User: The target is a pentatricopeptide repeat-containing protein from Fagales, possibly just one domain, and the design is a 63-residue minibinder.

Target: MEDKRLYCNIVIYSILIDGFCNVGELTIAREIFSGLPAKGLKPNVWTYIIMIKGFCNNGLVDEASELLEKMDVNGCSPNEHTYNTIIHGFLQHRETLKAMKYLKMMVDKGFSANATTAALFIDLLSSNQVDENIQKLLPKFG

Starting design: MDFLEELFEDFLERFRERLEGGDKGGNPEELAEIFNELLVEFVEEFEEVIEEEEEEEERERHR

Structure prediction before any mutation:
Amino acid sequence: MEDKRLYCNIVIYSILIDGFCNVGELTIAREIFSGLPAKGLKPNVWTYIIMIKGFCNNGLVDEASELLEKMDVNGCSPNEHTYNTIIHGFLQHRETLKAMKYLKMMVDKGFSANATTAALFIDLLSSNQVDENIQKLLPKFG
Amino acid sequence: MDFLEELFEDFLERFRERLEGGDKGGNPEELAEIFNELLVEFVEEFEEVIEEEEEEEERERHR
């Protein structure tokens, strides 16, 4: 009956959540996200990715992990972009073992690391091993 | 501990060997392709190291 309005509402709320995450207002973003079911709205894969990215950028990598694991229970299967997003967060915060765990999960699901993820992982490993030859071969990001 | 360091060294060596055996232009898509090939080859070693590190963390909590 009002399917177009519900879709527009979830897009608007997803944009708001993204905006609050980007300015560091994670408490507000989390409240909006958690309140979506009470409004009759169901987060989609994009909504989850926005929230996961928000957690990662604010150093809350364990909360990002918990949210990703709950996606299937909530009827949203993580996709390739979801995995690359959370792995990127782990690597930026030097959470090497978590990154390795999620890389394995990504491979088991038939997904692939993108170029950014690959470069960040190799850069992290190279900095621990002080391997200048590999560092020269990596593309620069940022 | 030592197993993680050995894994990283082996992964990096294999990665370097593939880069030297292919194009050296630093193409992001080529880097990703090589990385994903090695990732598939190293999946079981990743799992073993992750399990060992998690067991060590658990033992430290119950020390």

How does the binder sit?

Model: All structures and binding effects here come from computational prediction, not laboratory measurement. Residues numbered up to 63 are the binder's, and higher numbers are the target's.

Two helices lie against a largely hydrophobic surface. On the first, Phe8, Phe11, Leu12 and Phe15 cover the region around Ile122 and Leu125, while Arg16 forms a salt bridge with Asp131. On the second, Phe35, Leu39 and Phe46 gather around Leu103, and Glu47 pairs with Lys104.

User: The first mutant is L31E/N36I/V40I. Leu31 rests on Pro139, Val40 grazes Val107, and Asn36 touches Ser112 and hydrogen-bonds to the Ala113 backbone. What does this do to binding?

Model: Predicted binding becomes much weaker, and no reliable pose emerges. Isoleucine's side chain cannot make that hydrogen bond, and glutamate brings charge to a nonpolar contact. Either could be responsible.

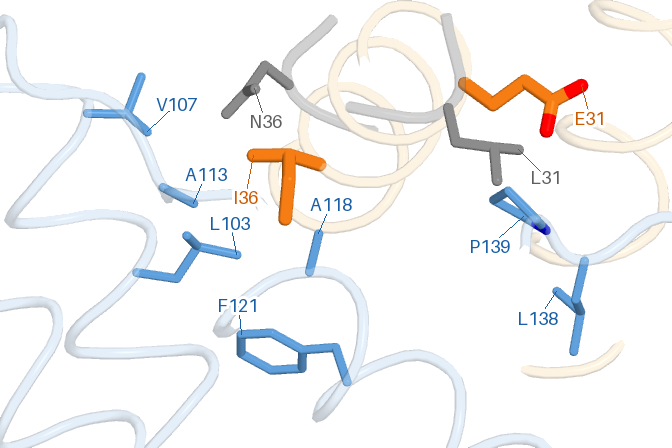
N36I and L31E near Ala113, Ala118 and Pro139, with old side chains gray, new ones orange and target residues blue. These views use one predicted model apiece and draw its polar contacts as dashes; the text counts only contacts that most of the models share.

User: Phe8 contacts Thr96, Met100 and Leu125, and Leu12 contacts Ile122, Leu125, Gln129 and Ile134. Is the binder improved by F8L/L12R?

Model: It appears not; the prediction hardly changes. Leu8 keeps Met100 and Leu125, and Arg12 lies against Leu125 and Ser126, perhaps using its hydrocarbon stem. Several contacts disappear, including Arg16's salt bridge, without evident cost. The starting design remains the baseline.

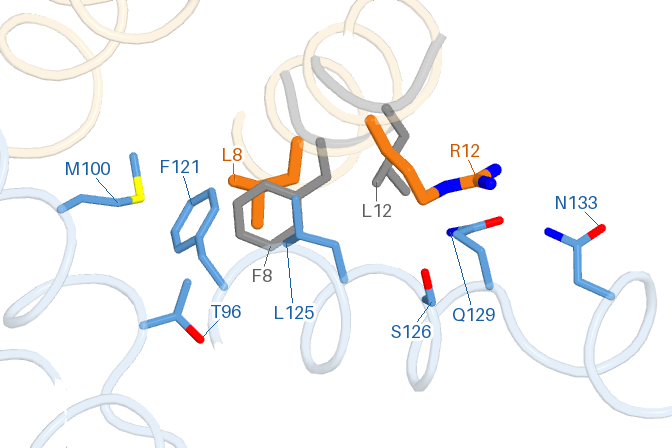
L12R and F8L beside Met100, Leu125 and Ser126.

User: Where does E20R/N27S/V43A stand against the baseline? Glu20 and Asn27 have no lasting target contacts, while Val43 touches Lys104 and Val107.

Model: Ahead in predicted binding, so it becomes the baseline. Ala43 keeps only Lys104, and Arg20 and Ser27 still make no stable contact. A smaller residue at 43 may let the helix settle more comfortably, but the contacts show no gain that explains the result.

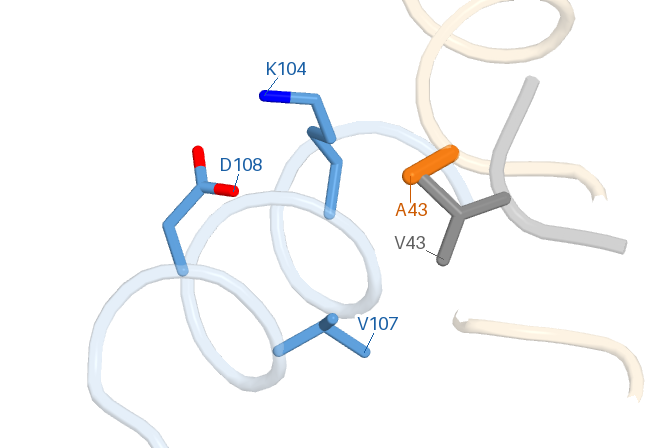
V43A next to Lys104, Val107 and Asp108.

User: Leu12 now touches Ile122 and Leu125, Ala43 meets Lys104, and Glu54 brushes Lys101. What follows from L12M/A43S/E54K?

Model: Computed binding weakens, even though Met12 adds Ile134 and Ser43 keeps Lys104. Lys54 has no persistent partner. Repulsion from Lys101, or serine's lower helix propensity, might outweigh the added packing.

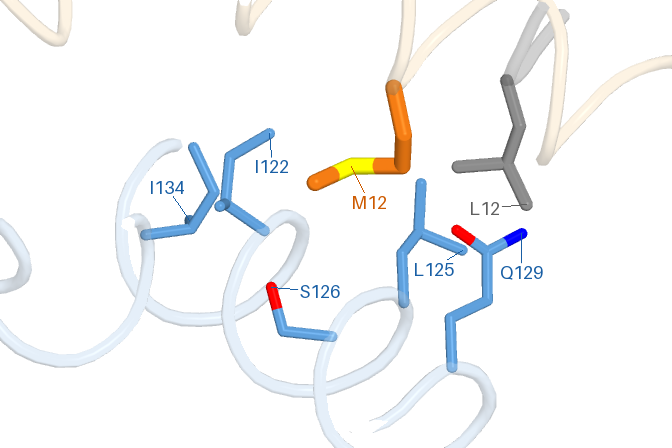
L12M among Ile122, Leu125 and Ile134.

User: Does F15M/L39I/V40A improve the binder? Phe15 sits on Ile122, Leu39 lies on Leu103 and Val107, and Val40 just reaches Val107.

Model: Apparently not; predicted binding is much worse. All three keep their partners, though Phe11 loses Ile122. The contacts explain little, but shape may matter: isoleucine branches closer to the backbone than leucine, and methionine lacks phenylalanine's flat ring.

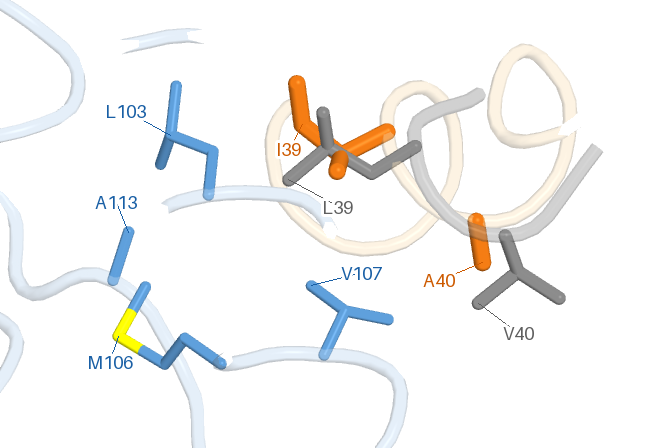
L39I and V40A near Leu103 and Val107.

User: How does L31Y/L39M/A43I compare? In the baseline, Leu31 skims Ala118 and Leu137, Leu39 contacts Leu103 and Val107, and Ala43 contacts Lys104.

Model: It is predicted to fall far behind. Tyr31 only grazes Ala118, and Met39 loses Val107, which Ile43 picks up. Enlarging residues along this face may keep the helix from seating well.

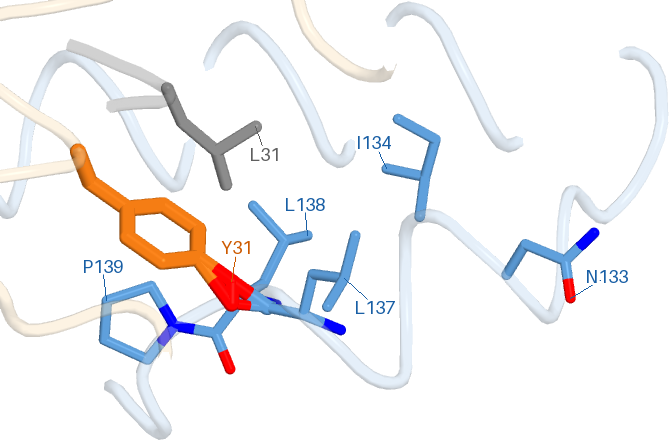
L31Y near Leu137, Leu138 and Pro139.

User: Phe11 lies against Phe121 and Ile122, and Glu54 lightly touches Lys101. What is the effect of F11H/E54S?

Model: Modelled binding drops sharply, with no dependable pose. Histidine is smaller and more polar than phenylalanine, so it probably suits this hydrophobic patch poorly, although Ser54 could contribute.

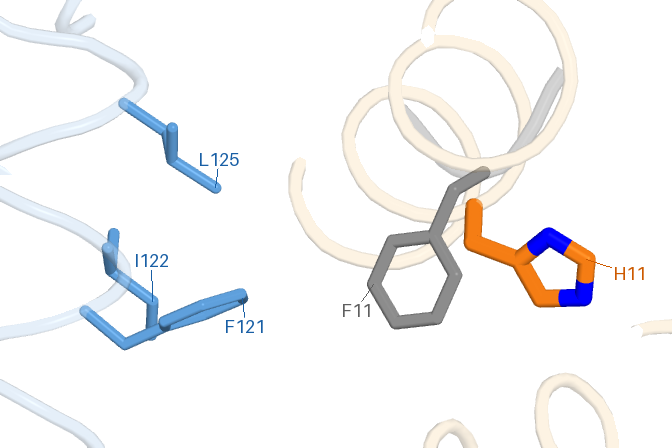
F11H beside Phe121, Ile122 and Leu125.

User: Gly26 is in the loop with no regular target contact, and Glu53 touches Leu97. Is G26L/E53W an improvement?

Model: It appears so in the prediction, and both mutations join the baseline. Leu26 forms a backbone-to-backbone hydrogen bond with Leu137, and Trp53 covers Leu97 and Lys98. Phe11 gains Leu125, and Leu12 gains Gln129 and Ile134. Replacing glycine may steady the loop, while tryptophan offers Leu97 a broad nonpolar face. Their contributions cannot be separated.

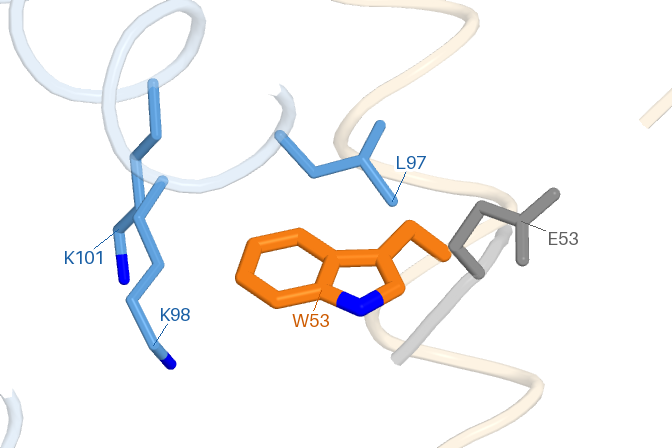
E53W by Leu97, Lys98 and Lys101.

User: Ala32 sits against Ala115, and Asn36 still meets Ser112 and the Ala113 backbone. Where does A32K/N36K land?

Model: Far behind the baseline in the prediction, without a credible pose. A long, charged side chain may not fit where alanine approaches the target so closely, and lysine is unlikely to reproduce asparagine's hydrogen-bond geometry.

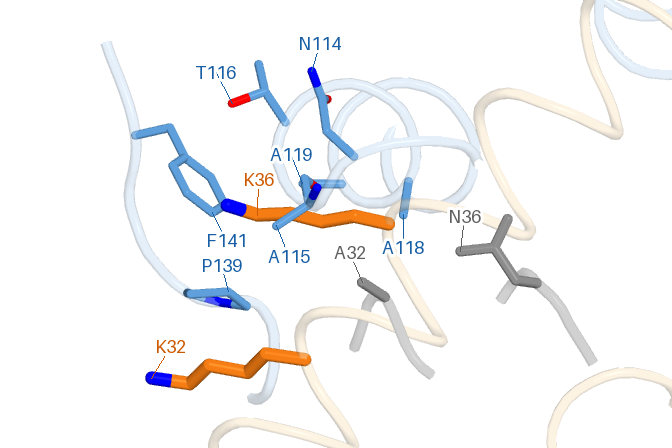
N36K and A32K laid onto the earlier design's pose, near Asn114, Ala115 and Thr116.

User: Phe35 reaches Leu103, Ala113, Ala118, Phe121 and Ile122. Leu39 contacts Leu103 and Val107, and Glu47 pairs with Lys104. What happens with F35L/L39M/E47K?

Model: Binding is predicted to weaken greatly, and the pose becomes uncertain. Leucine probably underfills the space around Phe35, and Lys47 would replace a salt bridge with like charges. Met39 may add to the cost.

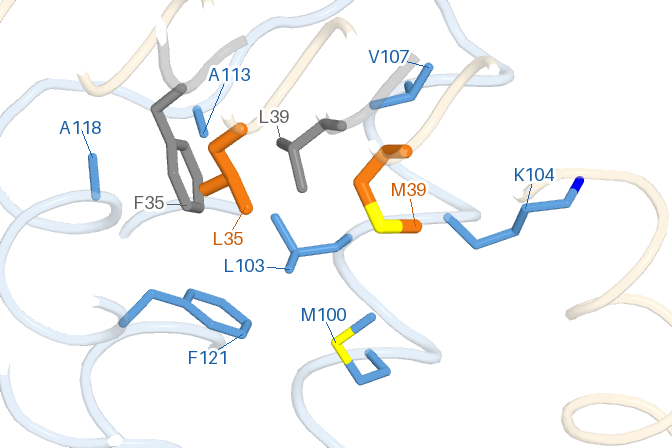
F35L and L39M among Leu103, Val107, Ala118 and Phe121.

User: Does L12S/N36F/V40A help? Leu12 touches Ile122, Leu125, Gln129 and Ile134, Asn36 bonds to Ala113, and Val40 grazes Val107.

Model: It seems not; the prediction is far worse, with no trustworthy pose. Serine would give up much of Leu12's packing. Every replacement of Asn36 so far accompanies an uncertain pose, which suggests its hydrogen bond matters, though it never changes alone.

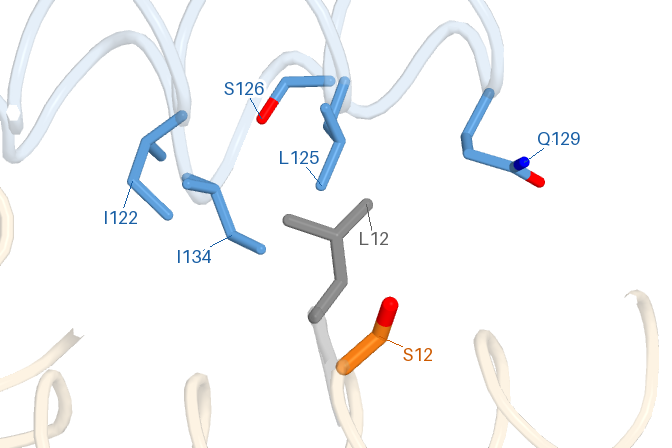
L12S laid onto the earlier design's pose, near Ile122, Leu125 and Ile134.

User: Where does L7A/L12I/A43D stand? Leu7 brushes Met100, Leu12 has those same partners, and Ala43 touches Lys104.

Model: Behind the baseline, as modelled. Ala7 loses its contact, Ile12 keeps only Ile122 and Leu125, and Phe46 loses Phe121. Asp43 forms a salt bridge with Lys104 but also sits near Asp108, so repulsion may offset the attraction.

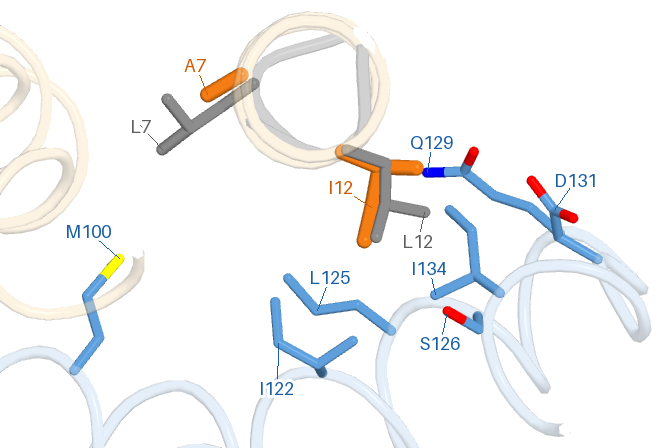
L12I and L7A near Met100, Ile122 and Leu125.

User: Phe8 covers Thr96, Met100 and Leu125, Leu12 spans the patch from Ile122 to Ile134, and Ile50 meets Met100 and Lys101. What does F8T/L12R/I50V do?

Model: Predicted binding is essentially unchanged, so the baseline stays. Thr8 and Arg12 each retain only Leu125. Val50 keeps both partners, while Val49 loses Met100. This stretch of the first helix seems to tolerate reduced packing, and the ring at 8 looks dispensable.

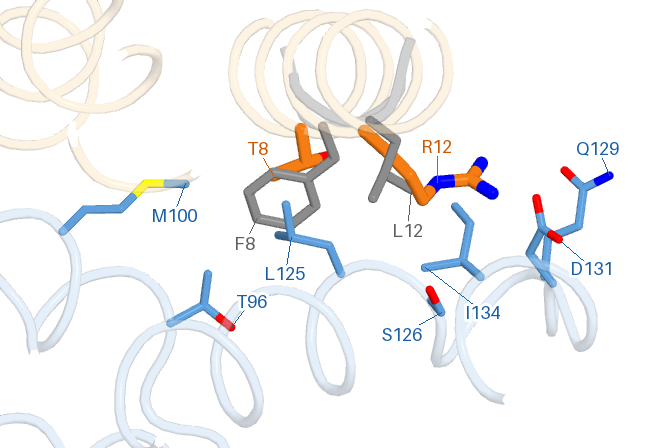
L12R and F8T near Met100, Leu125 and Gln129.

User: Leu31 now nestles among Ala118, Ala119, Leu138 and Pro139. Ala32 touches Ala115, and Glu5 skims Gln129. Is the binder better with E5R/L31V/A32V?

Model: It appears not; computed binding is much worse and the pose shifts. Arg5 gains a salt bridge with Asp131 and Val32 keeps Ala115, but Val31 has no consistent contact, and Leu12 and Phe15 lose Ile134. Valine may be too short at 31 or too bulky at 32.

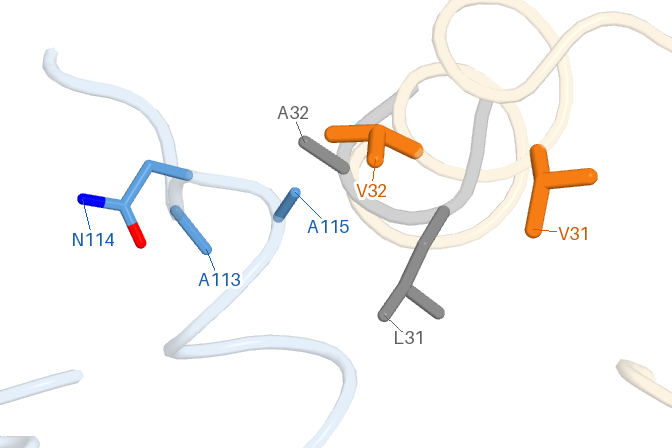
L31V and A32V near Ala113, Asn114 and Ala115, with the old binder laid onto the new pose.

User: How does L31Y/E54F compare? Leu31 occupies that same niche, and Glu54 now forms a salt bridge with Lys101.

Model: It trails far behind in predicted binding. Tyr31 keeps Ala118 and Ala119 but loses Leu138 and Pro139, and Phe54 touches Lys101 without the charge pairing. Leu12 and Phe15 again lose Ile134. Both Tyr31 mutants fare badly, suggesting that the niche suits leucine's shape, although the lost salt bridge may also count.

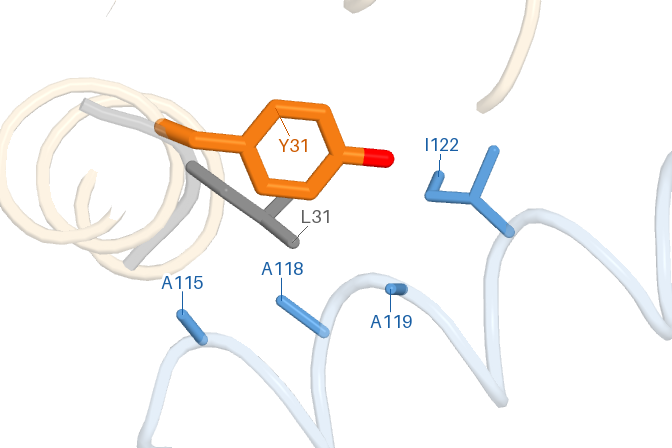
L31Y near Ala115, Ala118 and Ala119, with the old binder laid onto the new pose.

User: Phe8 contacts Thr96, Met100 and Leu125, Gly25 grazes Leu137, and Ile50 contacts Met100 and Lys101. What is the consequence of F8L/G25P/I50V?

Model: Predicted binding strengthens, making this the baseline. Leu8 gives up Thr96, Val50 keeps its partners, Pro25 lightly touches Lys136 and Leu137, and Leu12 loses Ile122. Proline may stiffen the loop beside Leu26's hydrogen bond. F8L and I50V each appear in earlier neutral mutants, but with other mutations, so Pro25 cannot be given sole credit.

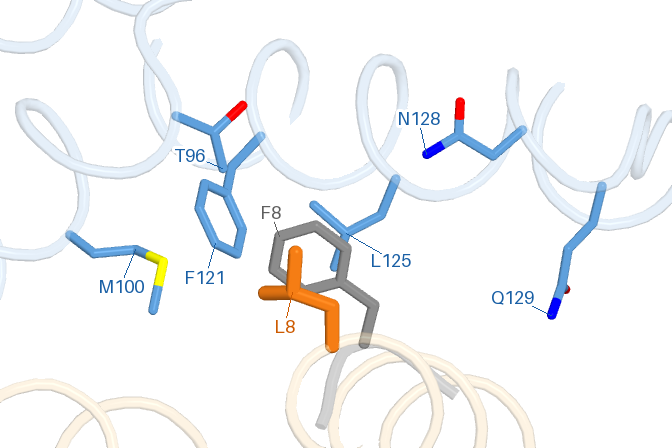
F8L beside Thr96, Met100 and Leu125.

User: Leu12 touches Leu125 and Ile134, and Leu39 touches Leu103 and Val107. Arg16 pairs with Asp131, hydrogen-bonds to Gln129 and rests on Ile134. Does L12R/R16Q/L39A improve matters?

Model: Apparently not; modelled binding is far worse. Arg12 keeps its partners, but Gln16 holds none and Ala39 scarcely reaches Val107. Since Arg12 is tolerated in earlier mutants, the losses at 16 and 39 are the likelier causes.

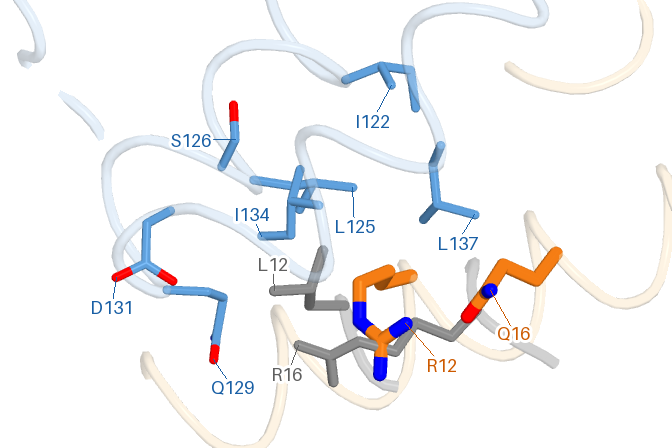
L12R and R16Q near Leu125, Gln129, Asp131 and Ile134.

User: Which design is best overall?

Model: The one carrying F8L/E20R/G25P/G26L/N27S/V43A/I50V/E53W. It is predicted to bind far better than the start, with a confidently modelled interface.

Final design: MDFLEELLEDFLERFRERLRGGDKPLSPEELAEIFNELLVEFAEEFEEVVEEWEEEEERERHR

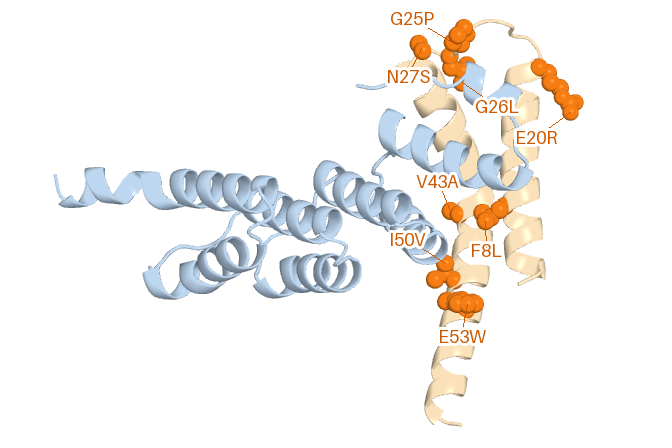
The whole final complex, with the target pale blue, the binder pale orange and side chains that differ from the start as orange spheres.

User: What does this target want from a binder?

Model: Because the mutations come in groups, lessons about single positions are inferences. The predictions favor a closely fitted hydrophobic core: Phe11 and Phe15 on Ile122, Phe35 between Leu103 and Phe121, Leu39 on Leu103 and Val107, and Leu31 between Ala118 and Pro139. Even conservative swaps at these positions occur in much poorer mutants. Phe46, never varied, covers Met100 and Phe121.

Around that core, they favor Asn36 bonded to the Ala113 backbone, alanine at 32 and 43, and complementary charges: Arg16 for Asp131, Glu47 for Lys104 and Glu54 for Lys101. Pro25 and Leu26 beside Leu137, and Trp53 over Leu97, accompany predicted gains. Positions 8 and 50 accept smaller side chains, and 12 accepts leucine or arginine.

They disfavor polar or undersized residues in the core, bulk at 31 or 32, and lysine facing the target's lysines. A new salt bridge, as with Asp43 or Arg5, does not appear to make up for packing lost elsewhere.